How do you hold on to a protein surface made largely of prolines, glycines and exposed backbone? Such a surface offers few charges to pair with, so a binder has to find hydrogen bonds to the main chain and fit closely against small nonpolar features. That is the problem posed by our site, a stretch of loop and helix on a bacterial PaaI family thioesterase.

Here is the target: MDGLEFLRSIADGRSPQAPISLTLGFTLVSADPGTVVFEAETGEHLYNPMGTVHGGYFATLLDSALGCAVMSRLREGMAYATAQLNVNLLRPATEATGRLRVVGTAIHIGRTLGTAEAQVVGAHDGKLYAHGTTTCSIFPLQAS

And here is the starting design, a helical minibinder of 63 residues: SEKEEEELKQYQLRMMRKLPIHALDRAIKNYRNVMEKRGMEPKKIEKIIKELKDIAEERIAAQ

Predicted structure:
Amino acid sequence: MDGLEFLRSIADGRSPQAPISLTLGFTLVSADPGTVVFEAETGEHLYNPMGTVHGGYFATLLDSALGCAVMSRLREGMAYATAQLNVNLLRPATEATGRLRVVGTAIHIGRTLGTAEAQVVGAHDGKLYAHGTTTCSIFPLQAS
Amino acid sequence: SEKEEEELKQYQLRMMRKLPIHALDRAIKNYRNVMEKRGMEPKKIEKIIKELKDIAEERIAAQ
């Protein structure tokens, strides 16, 4: 199973969502070559002590979309590891913000390096809350 | 396959013990959806869902 088919199995409901997705309340909803989409909830359980959605939640959403965008272009037997995650937090969110839409897009997929970008947009208000980039190493899974 | 279904059930049982209580209903809903998409018999799905809900109730009562 290549990376795209694995992601589609999750998005189509044929495989379980990741435990962190269940813990925090975000869902992989579609995967195409080089592009993935998550939907994410907001809520008080995600707040920092100042009463807005924690920046780490946005970072987690971005990391998920960035890594999956790279994975969606990987052939069977290939793995990736995040080497760099860049996050820009642009707008505070609260539970009143409602659902977020997270889109990850691969920029470059080479033999040993992949890069991607992602953004978090309010599903209701259309505003940009965060964006980021990743650089991932790409390597074959080795039989032990 | 029946082996894959058993593996998914055991995975779900582990998650019911590890996930925070607020995530348990979401986890059960996700399991139901996966088994339905895989074509598991509806009676078997509902029997397992009852097992999962019983675990959730036990955890809620123990907090």

Nothing is measured in a lab; structures and outcomes alike are computed.

At the outset, the binder's first helix sets L8 and Y11 against target P16, and M15 against target P19. Binder P20, in the loop that follows, rests on target T23. From the second helix, H22, R26, N30 and R38 hydrogen-bond to the target backbone at T23, L22, Q17 and R14, respectively. Binder R26 also forms a salt bridge with target E41, while binder V34 and K37 lie against target S15 and G13.

Each round mutates the binder and compares it with the parent, the best design up to that point.

We begin with S1G and L52M, under which the predicted affinity moves downward. Neither S1, at the binder's tip, nor L52, in its third helix, has a lasting contact with the target, yet the variant cannot be placed reliably. The contacts don't explain this, and we cannot say which mutation is responsible.

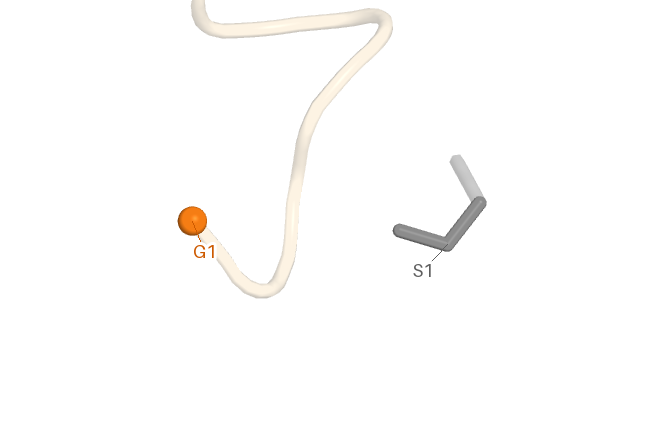
S1G with the variant laid onto the parent's pose and no target residue near enough to draw; in the close-ups, old side chains are gray, new ones orange and target residues blue. Here and below, any dashes link polar atoms that lie close in one sampled model; the discussion ignores those that don't recur across predictions.

Round two pairs R32K with K43E, and this variant is predicted to perform on par with the parent. One mutation keeps a positive charge in the second helix, and the other reverses a charge in the third. Neither position engages the target before or after, which plausibly explains the tolerance. The parent stays.

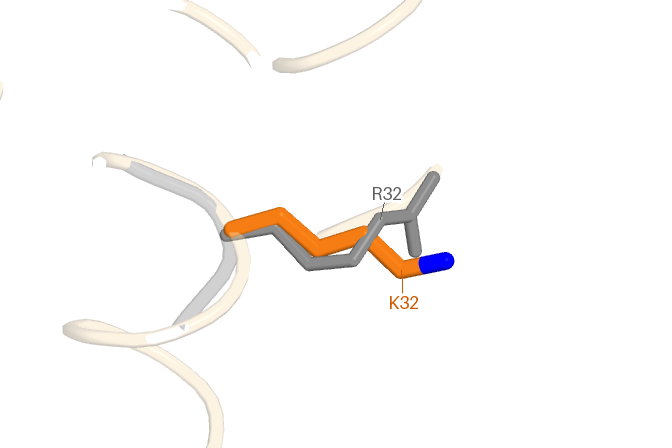
R32K, with no target residue close enough to show.

With N30V, the binder is expected to rank below the parent. The asparagine hydrogen-bonds to the backbone of target Q17 and nestles against target Q17 and L22. Valine has no polar group to make that bond, and its branched shape suits helices only moderately. The lost bond may be why no dependable pose emerges.

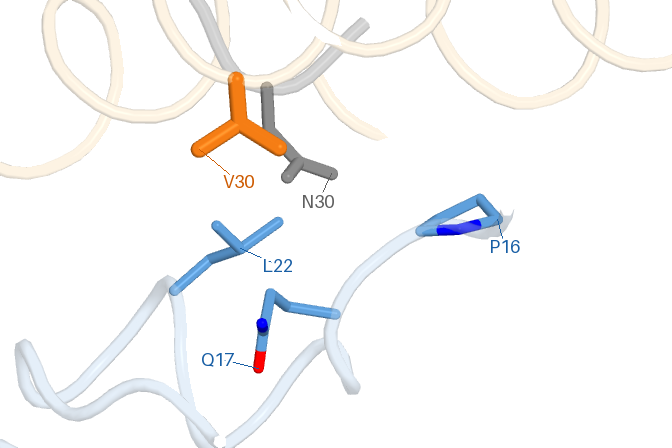
N30V beside target P16, Q17 and L22.

Next comes K43A, and predicted binding is flat against the parent. Lysine and alanine both stay clear of the target. Having seen positive, negative and neutral side chains at this third-helix position, we can infer that its charge matters little. We keep the lysine.

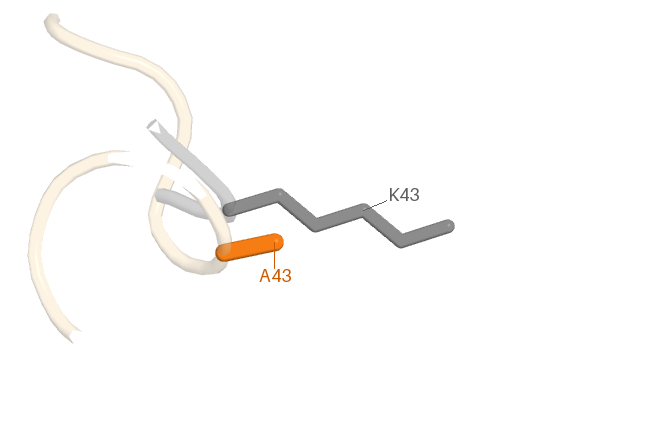
K43A, with no target residue within drawing range.

For L8A, the computed affinity shows a decline from the parent. Leucine reaches from the first helix to the ring of target P16, a natural nonpolar partner. Alanine is comfortable in a helix but much shorter, so the likely trouble is lost reach. The variant's placement becomes uncertain.

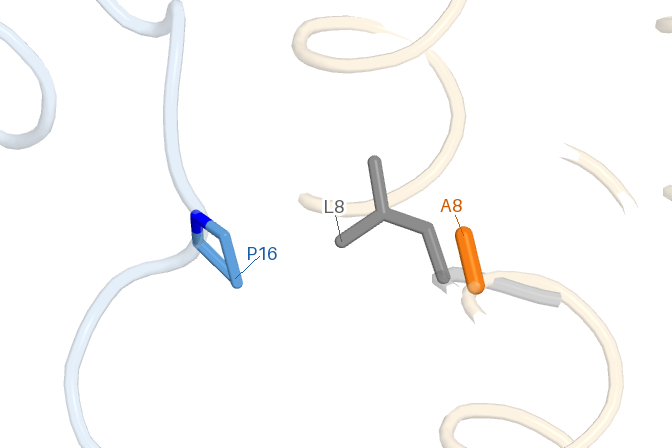
L8A next to target P16.

Under L19K and A27R together, predicted binding is far worse. Binder L19, in the loop, grazes target P19, L22 and T23, and binder A27, in the second helix, just brushes target L22. The mutations bring two long, charged side chains to a mostly nonpolar patch, and no credible pose remains. Either crowding or buried charge could be at fault, at either position.

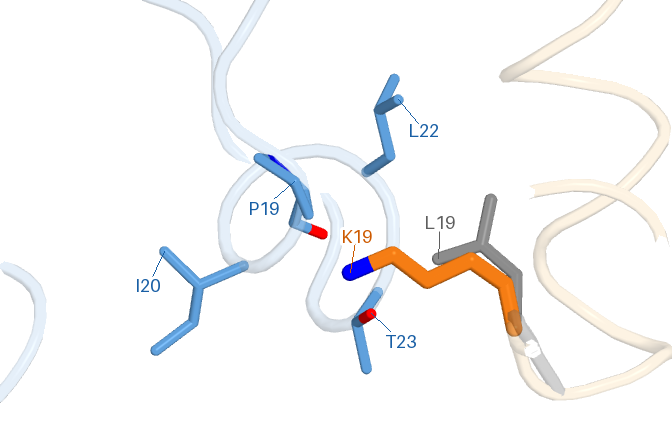
L19K with the variant overlaid on the parent's pose, near target P19, I20, L22 and T23.

Round seven combines N33G with L52M, and the predicted affinity moves sharply upward. The mutated positions show little change: residue 33, in the second helix, skims target G13 before and after, and residue 52 stays out of the interface. The gains are elsewhere. Binder L19 now settles against target P19, and binder Y31 against target P16 and L22.

Perhaps removing a side chain lets the helix sit closer, or methionine adjusts the binder's internal packing. Neither mutation is tested alone, so the credit is shared. We carry both forward as the new parent.

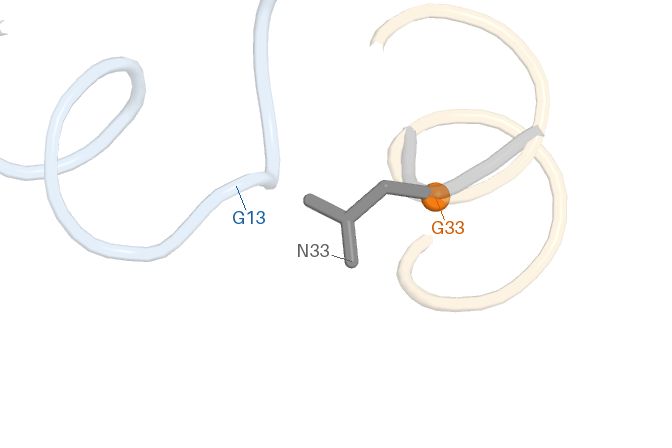
N33G opposite target G13.

Against the target, the L24H variant is predicted to perform better than this parent. Position 24, in the second helix, has no persistent target contact as either leucine or histidine, so the contacts offer no explanation. A more polar side chain might affect the binder's own fold, but that is conjecture. H24 joins G33 and M52 in the parent.

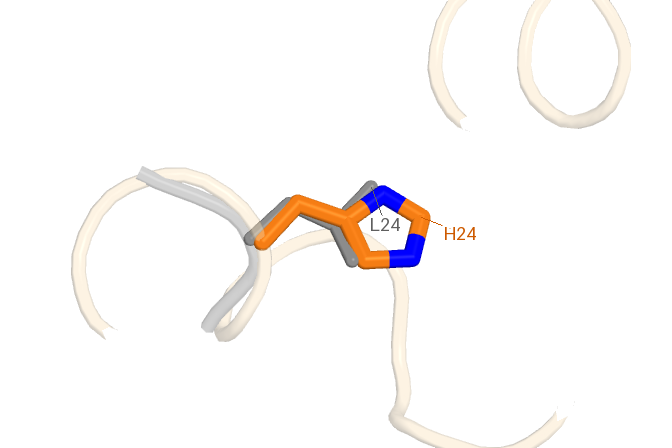
L24H, with no target residue near enough to appear.

With L8P, the binder is expected to rank far below the parent. Again we replace the leucine that meets target P16, and again the pose is unreliable. Proline is short, and it also lacks the backbone NH that a helix uses for hydrogen bonding. It may therefore both give up the contact and distort the first helix.

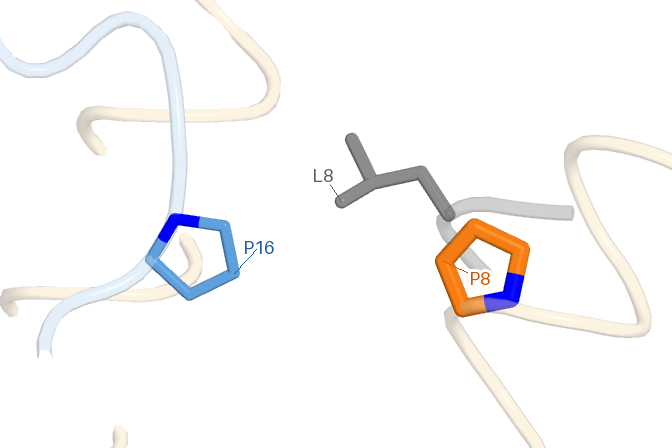
L8P alongside target P16.

Round ten puts L19T and K37R on the binder, and predicted binding is well down. The loop leucine lies against target P19 and L22, whereas the smaller, more polar threonine holds neither. At 37, lysine rests along target G13 and R14. Arginine keeps G13 and adds a hydrogen bond to the backbone of target D12, but sits close to the like charge of target R14.

Binder A23 also gains a contact with target T23. New contacts, then, need not mean a better design; lost nonpolar packing, repulsion or both may outweigh them.

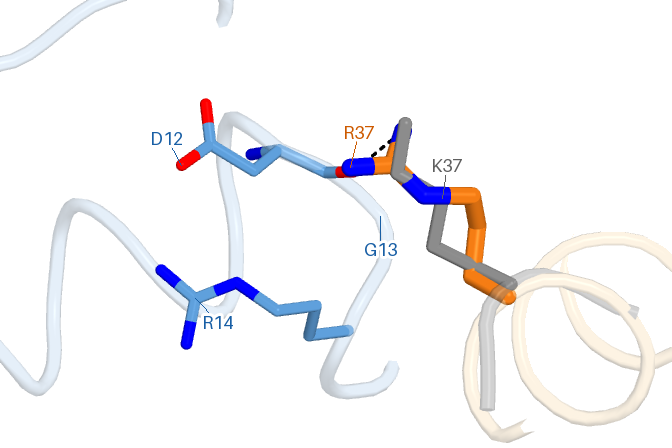
K37R among target D12, G13 and R14.

For K37I with R38T, the computed affinity is in steep decline from the parent. Isoleucine preserves the lysine's contacts with target G13 and R14. In the parent, binder R38 hydrogen-bonds to target S15 as well as the R14 backbone, while threonine merely leans on R14. Those missing bonds are the most visible suspect, although the two mutations are not separated.

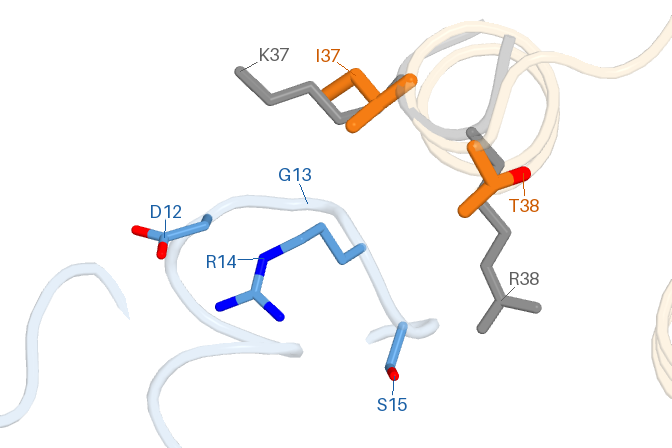
K37I and R38T facing target D12, G13, R14 and S15.

Under L8Q and L19G, binding is predicted to be much worse. Both mutations remove a leucine from a target proline, P16 for the first and P19 for the second. Glutamine is polar, and glycine has no side chain to cover target P19 and L22. The complex cannot be placed with confidence, as we might expect from losing two nonpolar supports at once.

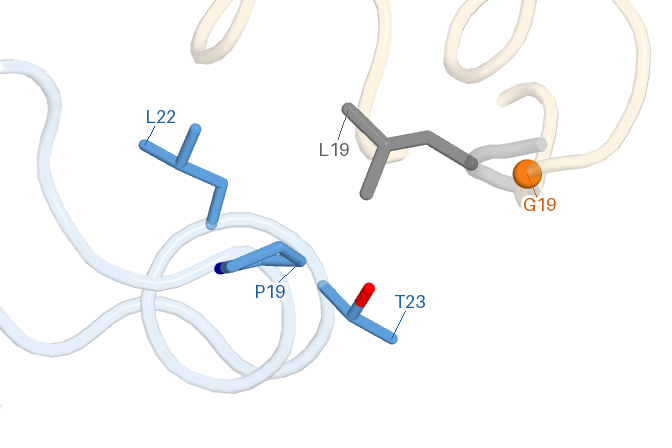
L19G near target P19, L22 and T23.

Now take H24L with G33Q, under which the modelled affinity moves a long way downward. Restoring leucine at 24 undoes round eight, still without a target contact. Glutamine at 33 presses against target G13, which glycine only skims. The drop is larger than the gain from round eight, suggesting that the glutamine contributes, perhaps by holding the helix away from the target loop.

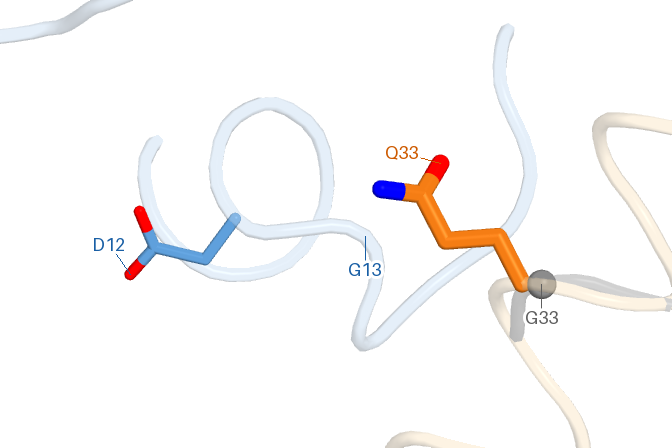
G33Q beside target D12 and G13.

The V34L variant is predicted to perform far worse than the parent. Valine, in the second helix, fits against target S15 and P16. Leucine is also nonpolar and just one carbon larger, yet no trustworthy pose results. Since this is a single mutation, we can reasonably infer that shape matters here, with a compact side chain suiting the target loop.

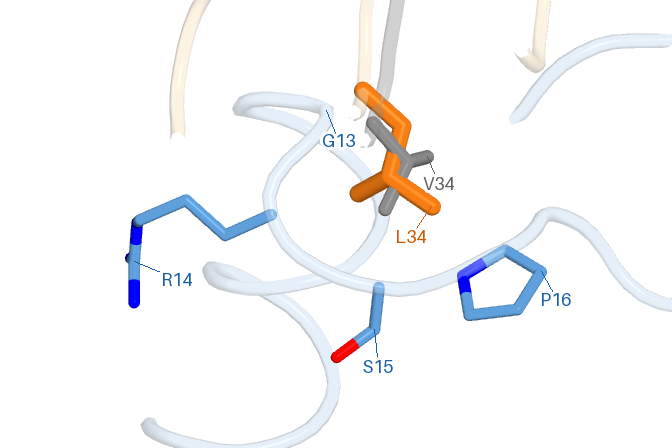
V34L against target G13, R14, S15 and P16.

With P20E and N30F, the binder's predicted rank falls far below the parent's. Glutamate replaces the rigid loop proline that rests on target T23. Phenylalanine puts a bulky ring where asparagine bonds to the backbone of target Q17, and like valine it cannot make that bond. The pose is uncertain, and either mutation could account for it.

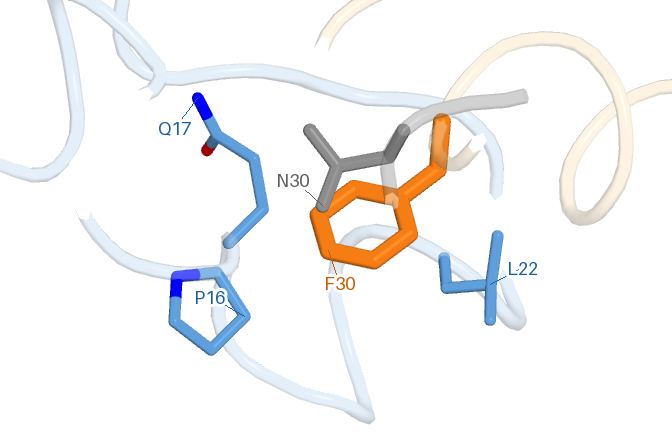
N30F with target P16, Q17 and L22.

Round sixteen tries P20Y alone, and predicted binding is heavily down. Tyrosine has plenty of surface to offer target T23, but the variant finds no convincing placement. Proline may be valuable both for its compact contact and for fixing the loop that leads into the second helix. Neither tyrosine nor glutamate restrains the backbone that way.

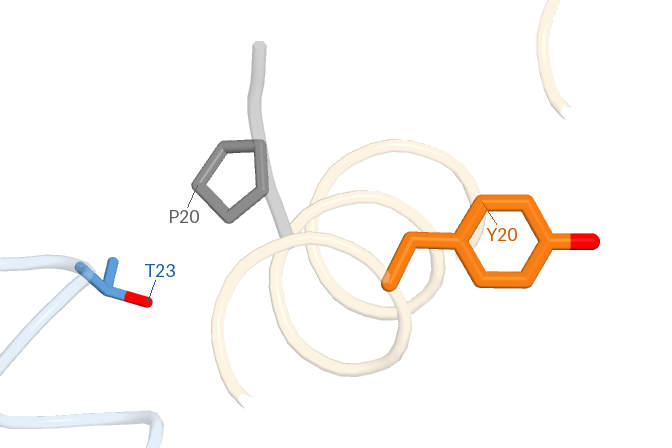
P20Y near target T23, with the variant superimposed on the parent's pose.

For L8I with Y31F, the affinity prediction is a large decline. These look conservative: one moves a branch point, and the other removes a hydroxyl. Yet I8 loses the leucine's contact with target P16, and F31 loses the tyrosine's contacts with target P16 and L22.

The change spreads. Binder Y11, L19 and R26 lose their packing with target P16, P19 and L22, respectively, while binder L19 and H22 pick up target T23 and H45. The binder appears to shift, though we cannot assign that to one mutation.

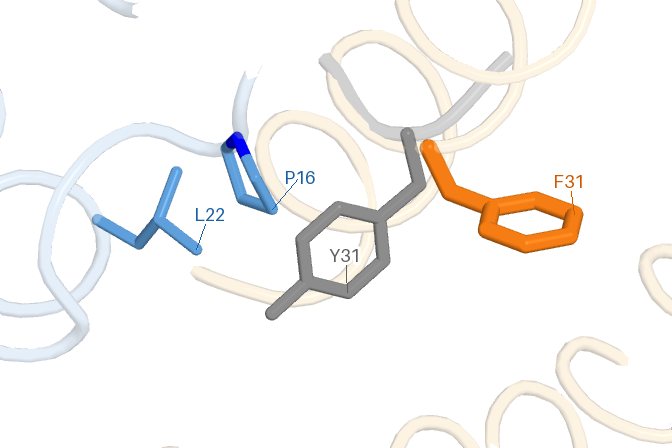
Y31F next to target P16 and L22.

Under R38Y, modelled binding is worse. The arginine's hydrogen bonds to the target's R14 backbone and S15 vanish, and tyrosine finds no lasting contact. Binder V34 gains target R14, and binder K37 bonds to the backbone of target D12, but binder N30 loses its packing with target L22. A stiff ring seems a poor substitute for a flexible side chain with several hydrogen-bond donors.

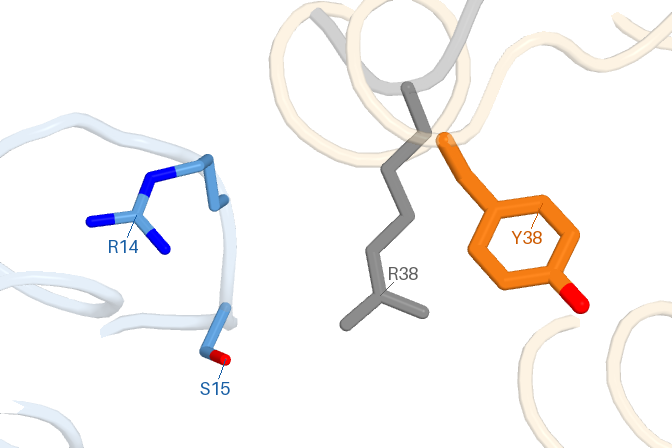
R38Y by target R14 and S15.

Round nineteen brings V34W and R38E, and the predicted affinity moves strongly downward. Tryptophan keeps the valine's contact with target P16 but loses target S15. Glutamate only grazes target R14; despite the opposite charges, it forms no salt bridge, and the arginine's hydrogen bonds are gone. Binder L8 and Y11 also leave target P16, and binder L19 leaves target P19. Bulk at 34 may pry the interface open, with the lost bonds adding to the cost.

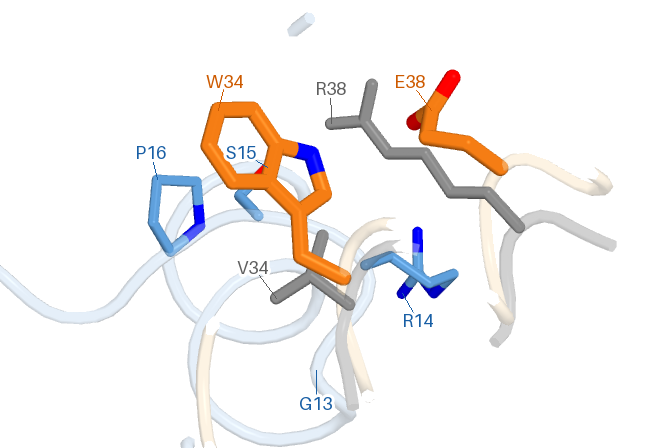
V34W and R38E opposite target G13, R14, S15 and P16.

The best design overall is therefore the one from round eight, carrying L24H, N33G and L52M. It is predicted to bind far better than the starting design, and its interface is modelled with confidence.

Here is its sequence: SEKEEEELKQYQLRMMRKLPIHAHDRAIKNYRGVMEKRGMEPKKIEKIIKEMKDIAEERIAAQ

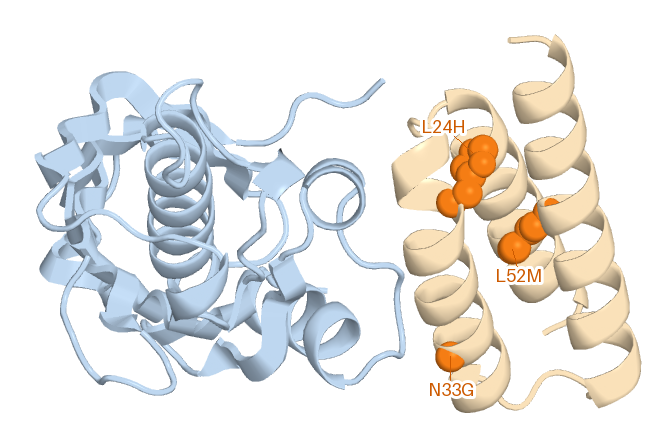
The whole final complex, with the target pale blue, the binder pale orange and the side chains that differ from the start as orange spheres.

So what does this target want? The predictions favor closely fitted nonpolar cover for its prolines: binder L8, Y11, Y31 and V34 around target P16, and binder M15 and L19 at target P19. Leucine is preferred at 8, compact valine at 34, and proline at 20, against target T23. The evidence for L19 and Y31 comes only from paired mutations.

They also favor side chains that hydrogen-bond to the target's backbone, notably binder N30 to Q17 and binder R38 to R14. Binder H22 and R26 make such bonds too, and R26 pairs with target E41, but neither is tested by mutation. Glycine at 33, accompanied by methionine at 52, appears to suit the approach to target G13, and histidine is favored at 24 for reasons the contacts don't reveal.

The things to avoid, by these predictions, are shortening the leucines that meet the prolines, adding bulk at 33 or 34, bringing charge to 19 and 27 together, and giving up the hydrogen bonds at 30 and 38. Position 43 tolerates varied chemistry, but at the interface even a similar side chain can be a poor fit.